The target is an acylphosphatase from Fusobacteriia, and the starting design is a helical minibinder of 86 residues. Every structure and change in binding here comes from computation, not from measurement.

Target sequence: MTKKYIVYGRVQGVGFRYFVQELAKKLKFNGRVKNLFDGSVEVVIDSSRHEEILKEIKKGNFFSHVDEIKEIETLETTYEDFKVLY

Starting design: MSSSSSSASVAAEARSALRELDRRERRLFRVLVRALRRGRPAFLRAFRRVREQIPDKEAELVMYVLSLILGGRNAEELLDFFLRER

Modelled complex:
Amino acid sequence: MTKKYIVYGRVQGVGFRYFVQELAKKLKFNGRVKNLFDGSVEVVIDSSRHEEILKEIKKGNFFSHVDEIKEIETLETTYEDFKVLY
Amino acid sequence: MSSSSSSASVAAEARSALRELDRRERRLFRVLVRALRRGRPAFLRAFRRVREQIPDKEAELVMYVLSLILGGRNAEELLDFFLRER
């Protein structure tokens, strides 16, 4: 099941997208992550373990601070890898 | 529980990530480490200057590597190790 989320907080310019990509390798999920113009980060997750993954994303890295994660929509798309969009 | 990684594990991850940087970018990483040792204001000034010199992708990687080191159990030892590298 593929879902799109928006992550709010101090999450751009702090290594956060790379953190999510490494989390995808560790927890073995697919999807995409990109910075949005408003300073937030969009994360698309294709997995059966959304709650576990979001809990880890909420922790962030040393420089980031996640204030809120909003679930935006469920998508029909499936993914075969995880990529950062720059 | 924040995962406490061994120093060897964090060093291996940091070294692997640093291999994606060229020689100039690794020198800039060391500039950031030195600035961090002087305090947060010095670090932020140095980081701003470094980001102007390298692409967004590599800046994200540098920040991710620093976040790994600073989040690890032996951050001071690892910072000293990376400062001694050429």

The binder rests mainly on its fourth helix. At one end, its Asp56 and Glu60 form salt bridges with target Arg17. In the middle, its Tyr64 lies against target Tyr18, Phe19 and Glu22. Further along, several side chains, joined by Phe43 from the third helix, gather around the target loop carrying Phe62 and Phe63. Each step modifies the incumbent, the best design so far, and is judged against it.

## Step 1: E20Q/M63F/S67Q

Q: Binder Met63 touches target Val14 and Phe63, Ser67 touches target Asn61, Phe62 and Phe63, and Glu20 has no steady partner. Assume E20Q/M63F/S67Q is introduced. Is binding predicted to drop?

A: Yes, and no reliable pose emerges. Two larger side chains may crowd the target loop. The starting design stays.

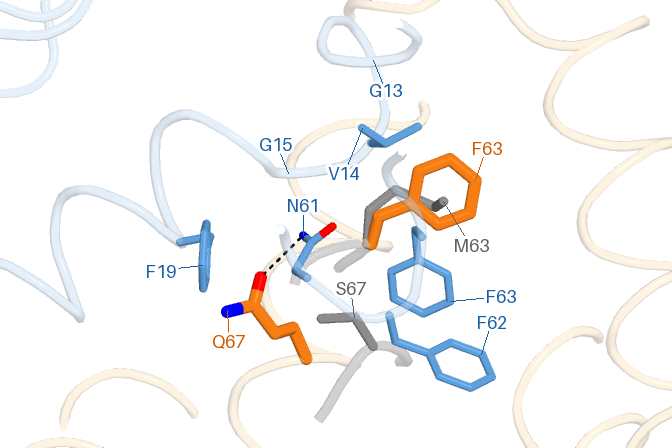
M63F and S67Q near target Val14, Phe62 and Phe63, with old side chains gray, new ones orange and target residues blue. In every panel, a dashed line is a polar contact in that particular model; the text counts only contacts that most of the models share.

## Step 2: L61I/L70I/G71H

Q: Binder Leu61 meets target Tyr18, Leu70 meets target Phe62 and Phe63, and Gly71 grazes that Phe62. Is L61I/L70I/G71H affinity-enhancing, affinity-reducing or neutral?

A: Affinity-reducing, by prediction, with the docking uncertain. Isoleucine branches near the backbone and may fit these helical sites poorly, or histidine may lack room.

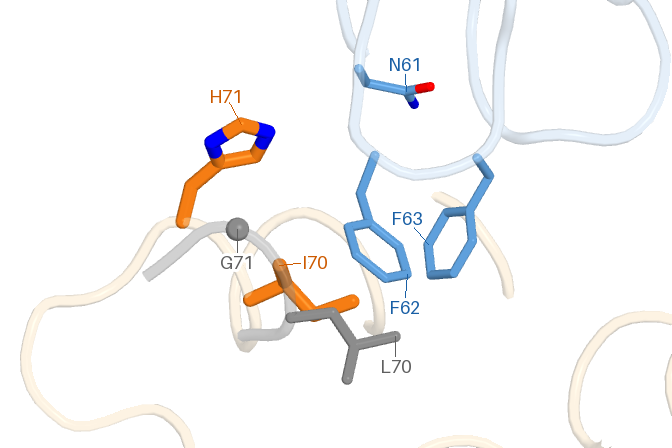
L70I and G71H beside target Asn61, Phe62 and Phe63.

## Step 3: R51M/E60D/L70M

Q: Binder Glu60 contacts target Gly15 through Tyr18, with backbone hydrogen bonds and its salt bridge. Arg51 brushes target Gly13, and Leu70 sits on the loop phenylalanines. Should I prioritize R51M/E60D/L70M?

A: Yes, predicted binding rises sharply, and this becomes the incumbent. Asp60 keeps the bridge to target Arg17 and now hydrogen-bonds to target Tyr86 and the Tyr18 backbone. Binder Met70 packs against target Phe62, while Met51 has no lasting contact. The shorter acid may seat better, though the three replacements share the credit.

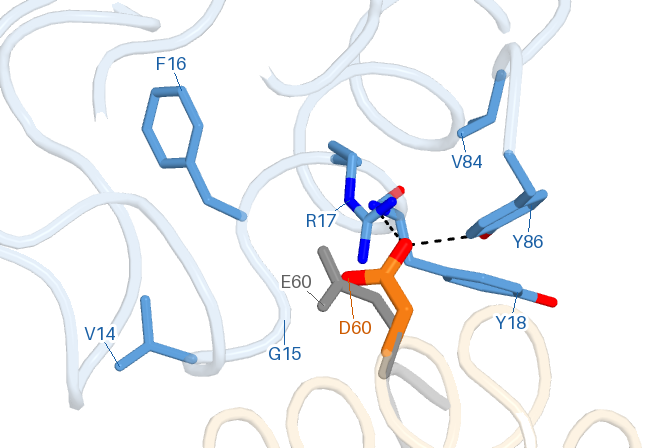
E60D among target Gly15, Arg17, Tyr18 and Tyr86.

## Step 4: A17V/L61M

Q: Binder Ala17 just reaches target Tyr18, and Leu61 rests on it. Does A17V/L61M improve complementarity?

A: Yes, modelled binding improves, and both carry forward. Val17 and Met61 each pack against that ring, so a little more bulk and a flexible neighbour probably cover it better.

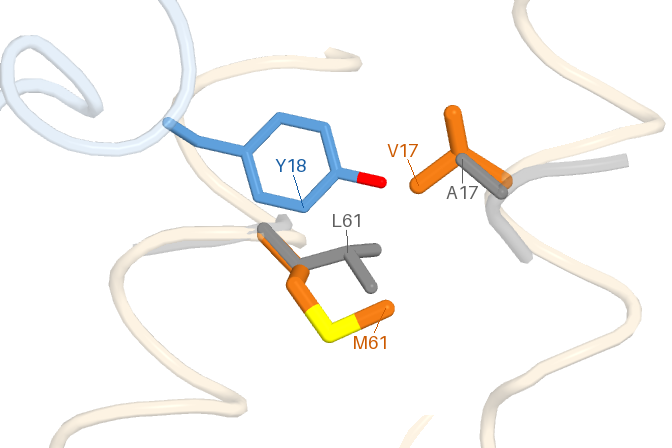
L61M and A17V around target Tyr18.

## Step 5: L36Y/Y64T/L66M

Q: Binder Tyr64 spans target Tyr18, Phe19 and Glu22, Leu66 touches target Phe63, and Leu36 has no regular contact. With L36Y/Y64T/L66M, is binding predicted to drop?

A: Yes, steeply, leaving no dependable pose. Threonine is probably too small to cover the surface tyrosine does.

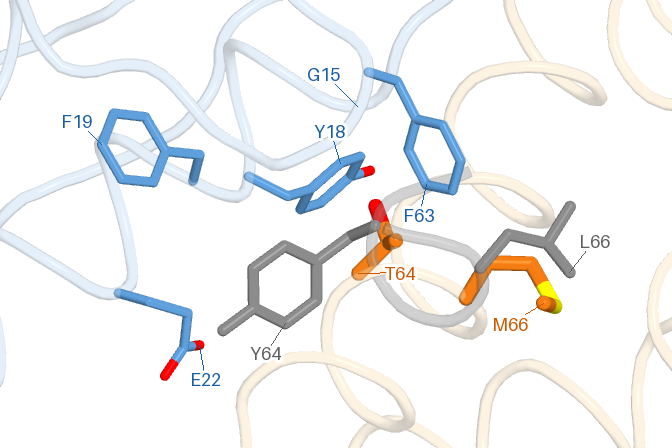
Y64T and L66M with target Tyr18, Phe19, Glu22 and Phe63.

## Step 6: D60Y/M63L/Y64T

Q: Binder Asp60 hydrogen-bonds to target Tyr18 and Tyr86, Met63 meets target Val14 and Phe63, and Tyr64 covers the target helix. How would you classify D60Y/M63L/Y64T?

A: Strongly affinity-reducing in the prediction, with no clear placement. Losing both the acid and the central ring likely undermines the interface.

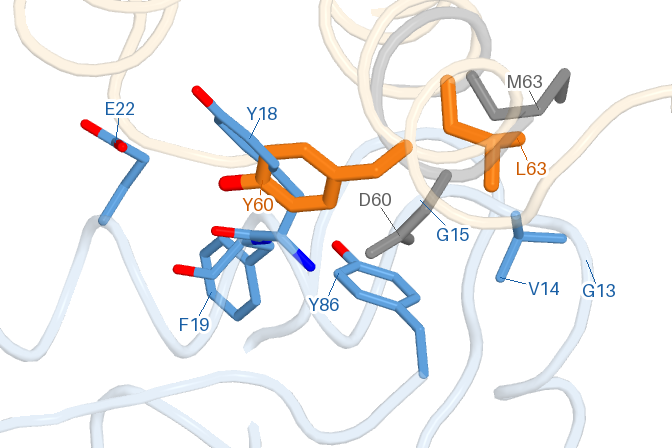
D60Y and M63L, overlaid on the earlier pose, near target Val14, Tyr18 and Tyr86.

## Step 7: S2D/D60L

Q: Binder Ser2 has no steady partner, while Asp60 nestles against target Gly15, Arg17, Tyr18 and Tyr86. Is S2D/D60L worth prioritizing?

A: No, expected binding falls a long way and the pose is unresolved. Leucine resembles aspartate in shape but cannot accept hydrogen bonds, which suggests this site needs polarity.

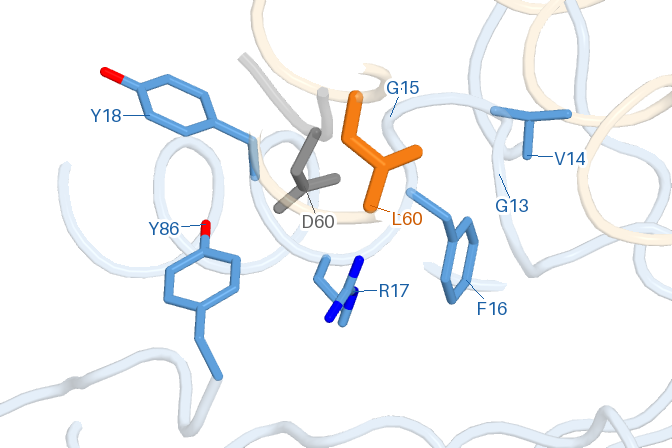
D60L, overlaid on the earlier pose, by target Arg17, Tyr18 and Tyr86.

## Step 8: K57E/D80R

Q: Binder Lys57 lies on target Tyr86, and Asp80 makes no consistent contact. Does K57E/D80R improve the fit?

A: No, predicted binding worsens. Glu57 still touches that tyrosine, Arg80 finds no partner, and binder Glu13 even gains a salt bridge to target Lys26. The contacts don't explain the loss.

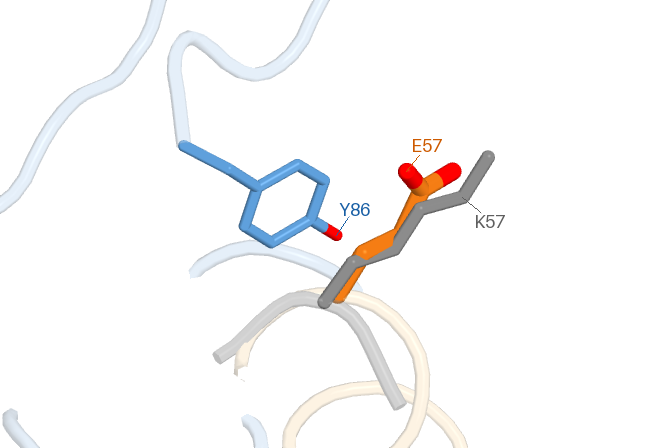
K57E beside target Tyr86.

## Step 9: V17Q/D60K/G71Y

Q: Binder Val17 touches target Tyr18, Asp60 sits against target Arg17, and Gly71 skims target Phe62. Assuming V17Q/D60K/G71Y, is binding predicted to drop?

A: Yes, heavily, and no trustworthy complex forms. Lysine would bring a positive charge up to the target's arginine, a plausible cause.

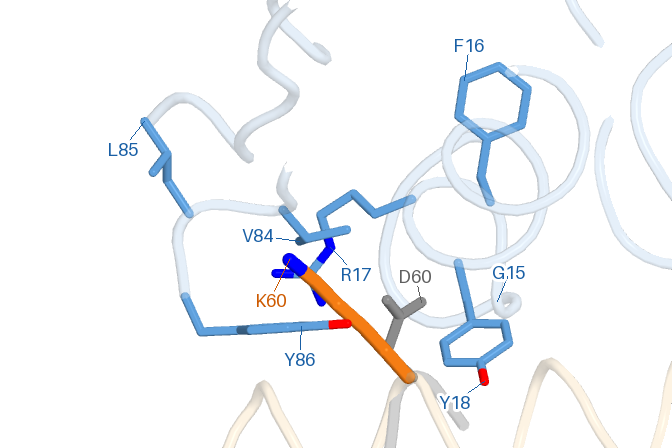
D60K, overlaid on the earlier pose, near target Arg17, Tyr18 and Tyr86.

## Step 10: M61F/S67Q

Q: Binder Met61 rests on target Tyr18, and Ser67 tucks against target Asn61, Phe62 and Phe63. Is M61F/S67Q enhancing, reducing or neutral?

A: Predicted affinity is greatly reduced, with no settled pose. Glutamine at 67 also features in step 1, hinting at limited space, though the rigid new ring could contribute.

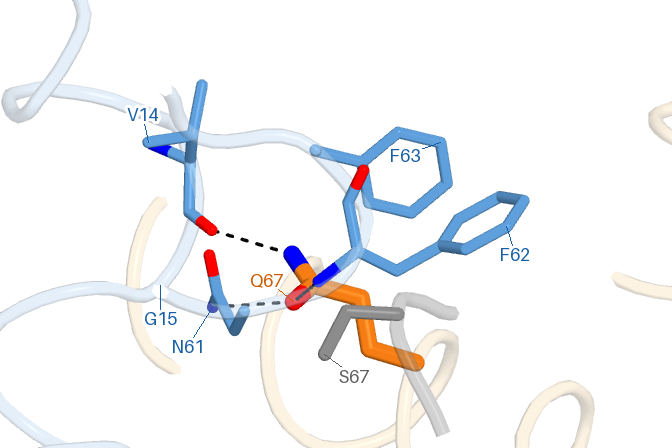
S67Q against target Asn61, Phe62 and Phe63.

## Step 11: D56E/M70K

Q: Binder Asp56 pairs with target Arg17, and in the incumbent Met70 touches target Phe62 and Phe63. Should I prioritize D56E/M70K?

A: No, computed binding falls. Glu56 keeps the bridge and reaches target Tyr86, and Lys70 still meets both rings. Placing a charge on that greasy patch may be the cost.

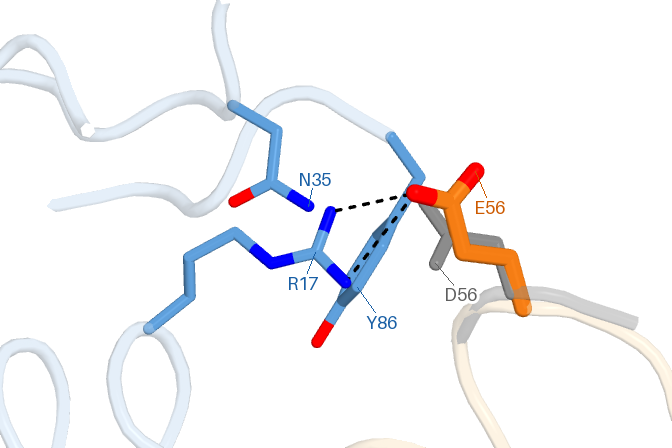
D56E with target Arg17, Asn35 and Tyr86.

## Step 12: M63T/S67M

Q: Binder Met63 and Ser67 share target Phe63, with Met63 also reaching target Val14. Does M63T/S67M improve complementarity?

A: No, predicted binding is much worse and the docking unreliable. Moving bulk one turn along the helix may leave a gap at 63 and a clash at 67.

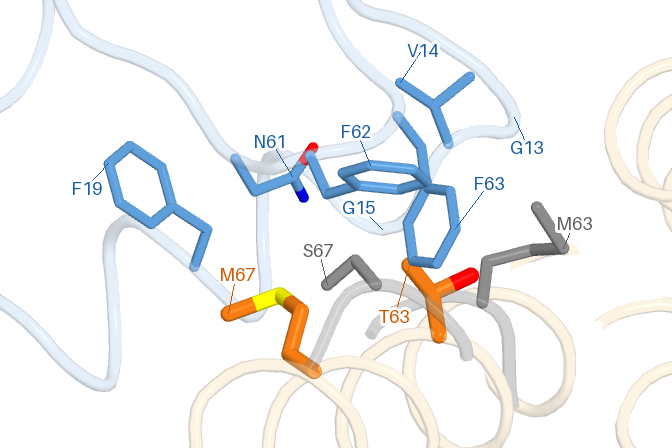
M63T and S67M near target Val14, Phe62 and Phe63.

## Step 13: F47Y/Y64R/G71N

Q: Binder Phe47 grazes target Gly13, Gly71 grazes target Phe62, and Tyr64 lies across target Tyr18, Phe19 and Glu22. Assume F47Y/Y64R/G71N. Is binding predicted to drop?

A: Yes, by a lot, without a credible pose. Arginine could in principle pair with the target's glutamate, but probably cannot replace tyrosine's packing.

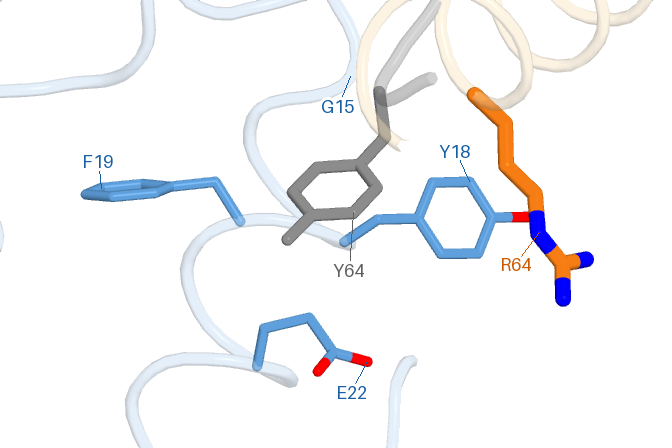
Y64R facing target Tyr18, Phe19 and Glu22.

## Step 14: L36K/L66M/S67G

Q: Binder Leu66 and Ser67 press on the target's Phe63 loop, while Leu36 has no steady partner. How does L36K/L66M/S67G classify?

A: As strongly affinity-reducing in the model. Met66 and Gly67 only brush the loop, and Lys36 stays unengaged. A new salt bridge from binder Glu20 to target Lys25 apparently cannot offset the looser packing.

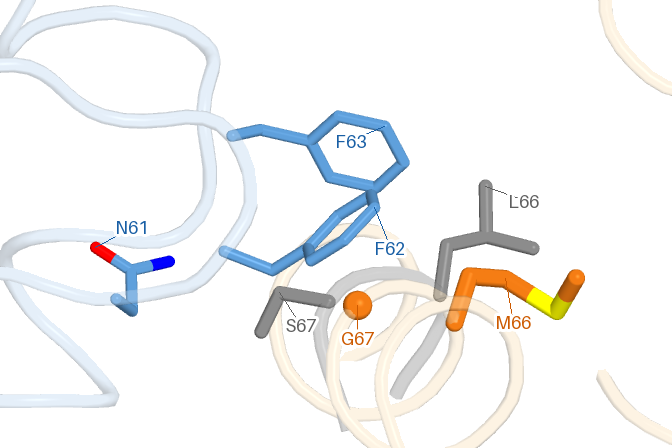
S67G and L66M beside target Asn61, Phe62 and Phe63.

## Step 15: F47Y/D60M/L66G

Q: Binder Phe47 skims target Gly13, Asp60 bonds to target Tyr18 and Tyr86, and Leu66 meets target Phe63. Does F47Y/D60M/L66G deserve priority?

A: No, predicted binding plunges and the placement is uncertain. Methionine cannot reproduce the acid's bonds, and glycine likely costs both packing and helix stability.

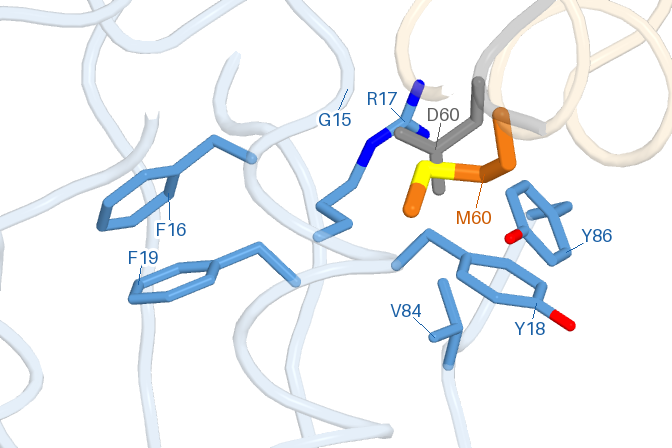
D60M, overlaid on the earlier pose, among target Arg17, Tyr18 and Tyr86.

## Step 16: D56F/Y64F/S67I

Q: Binder Asp56 bridges to target Arg17, Tyr64 reaches target Tyr18, Phe19 and Glu22, and Ser67 fits against the target's Phe62 loop. Does D56F/Y64F/S67I improve the match?

A: No, modelled binding worsens greatly, with no firm pose. A lost salt bridge or crowding at 67 could explain it, so the tyrosine hydroxyl's importance remains open.

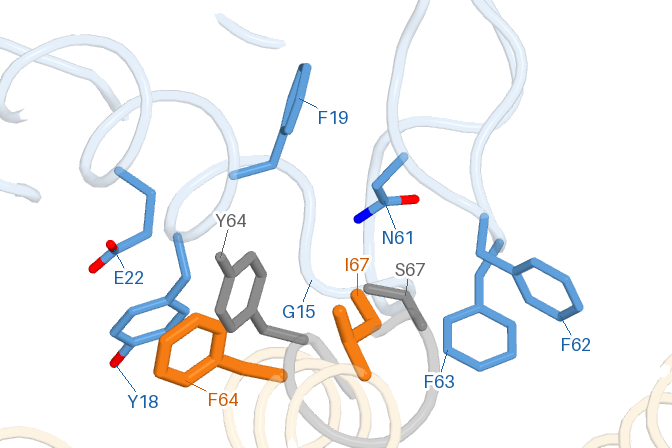
Y64F and S67I near target Tyr18, Phe19, Phe62 and Phe63.

## Step 17: E20K/R37L/G71S

Q: Binder Glu20 and Arg37 lack steady target contacts, and Gly71 grazes target Phe62. With E20K/R37L/G71S, is binding predicted to drop?

A: No, it is predicted to rise, making this the incumbent. Lys20 hydrogen-bonds to target Tyr18, despite the like charge of target Lys25 nearby. Leu37 stays out of contact and Ser71 touches only lightly. The new bond may help, but its effect is not isolated.

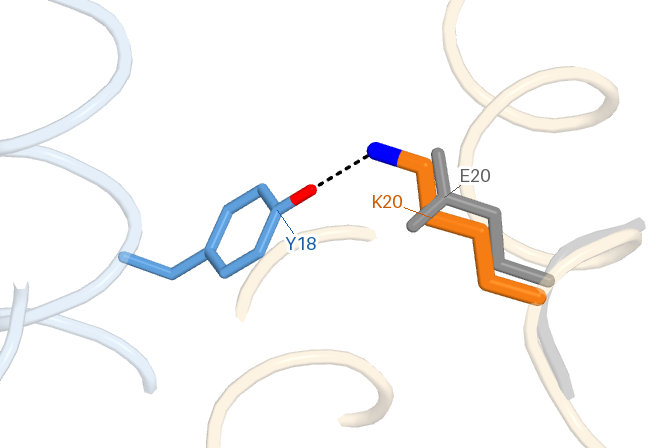
E20K beside target Tyr18.

## Step 18: F29A/K57E

Q: Binder Phe29 has no regular target contact, and Lys57 leans on target Tyr86. Is F29A/K57E enhancing, reducing or neutral?

A: Strongly reducing, as predicted affinity goes. Glu57 keeps its contact and Ala29 makes none, so the contacts offer little explanation. K57E also accompanies the loss in step 8, and removing Phe29 may loosen the binder's own fold.

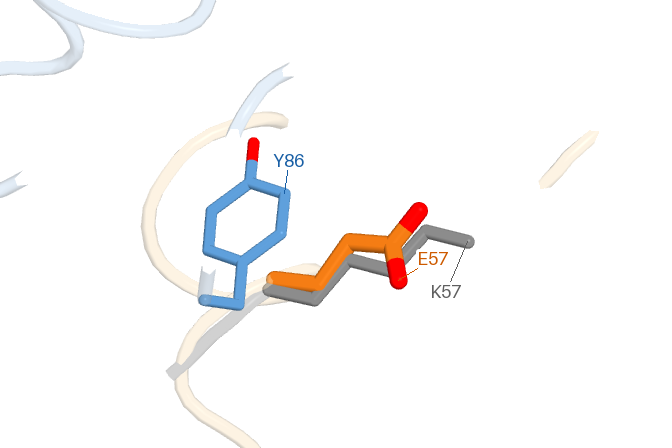
K57E next to target Tyr86.

## Step 19: Y64H/L66P/S67G

Q: Binder Tyr64 covers target Tyr18, Phe19 and Glu22, while Leu66 and Ser67 hold the target's Phe63 loop. Should I prioritize Y64H/L66P/S67G?

A: No, expected binding falls sharply and no convincing pose remains. Proline followed by glycine probably disrupts the main binding helix.

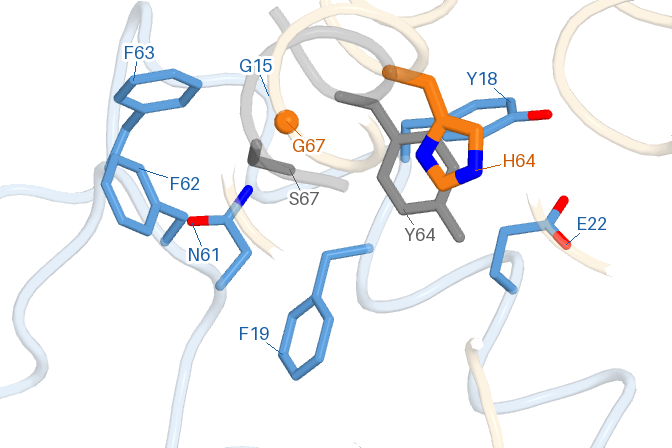
Y64H and S67G near target Tyr18, Phe19, Phe62 and Phe63.

## What the target wants

The best design comes from step 17 and carries A17V/E20K/R37L/R51M/E60D/L61M/L70M/G71S. It is predicted to bind far better than the start, with a confidently modelled interface.

Final design: MSSSSSSASVAAEARSVLRKLDRRERRLFRVLVRALLRGRPAFLRAFRRVMEQIPDKEADMVMYVLSLIMSGRNAEELLDFFLRER

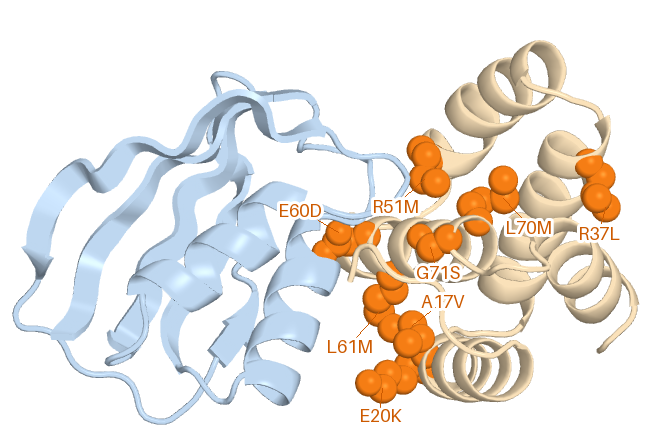
The whole final complex, with the target pale blue, the binder pale orange and side chains that differ from the start as orange spheres.

The predictions favor a short acid at binder position 60, where it can engage target Arg17, Tyr86 and the Tyr18 backbone, supported by Asp56 and Lys57. Around target Tyr18, they favor the binder's Tyr64, Val17, Met61 and Lys20. Against the target's Phe62 and Phe63, they favor hydrophobic Phe43, Met63, Leu66 and Met70, with small serines at 67 and 71.

Since replacements always come in groups, these preferences are inferences. The predictions argue against a non-acidic residue at 60, giving up tyrosine at 64, anything larger or smaller than serine at 67, glutamate at 57, lysine at 70, and proline or glycine at 66.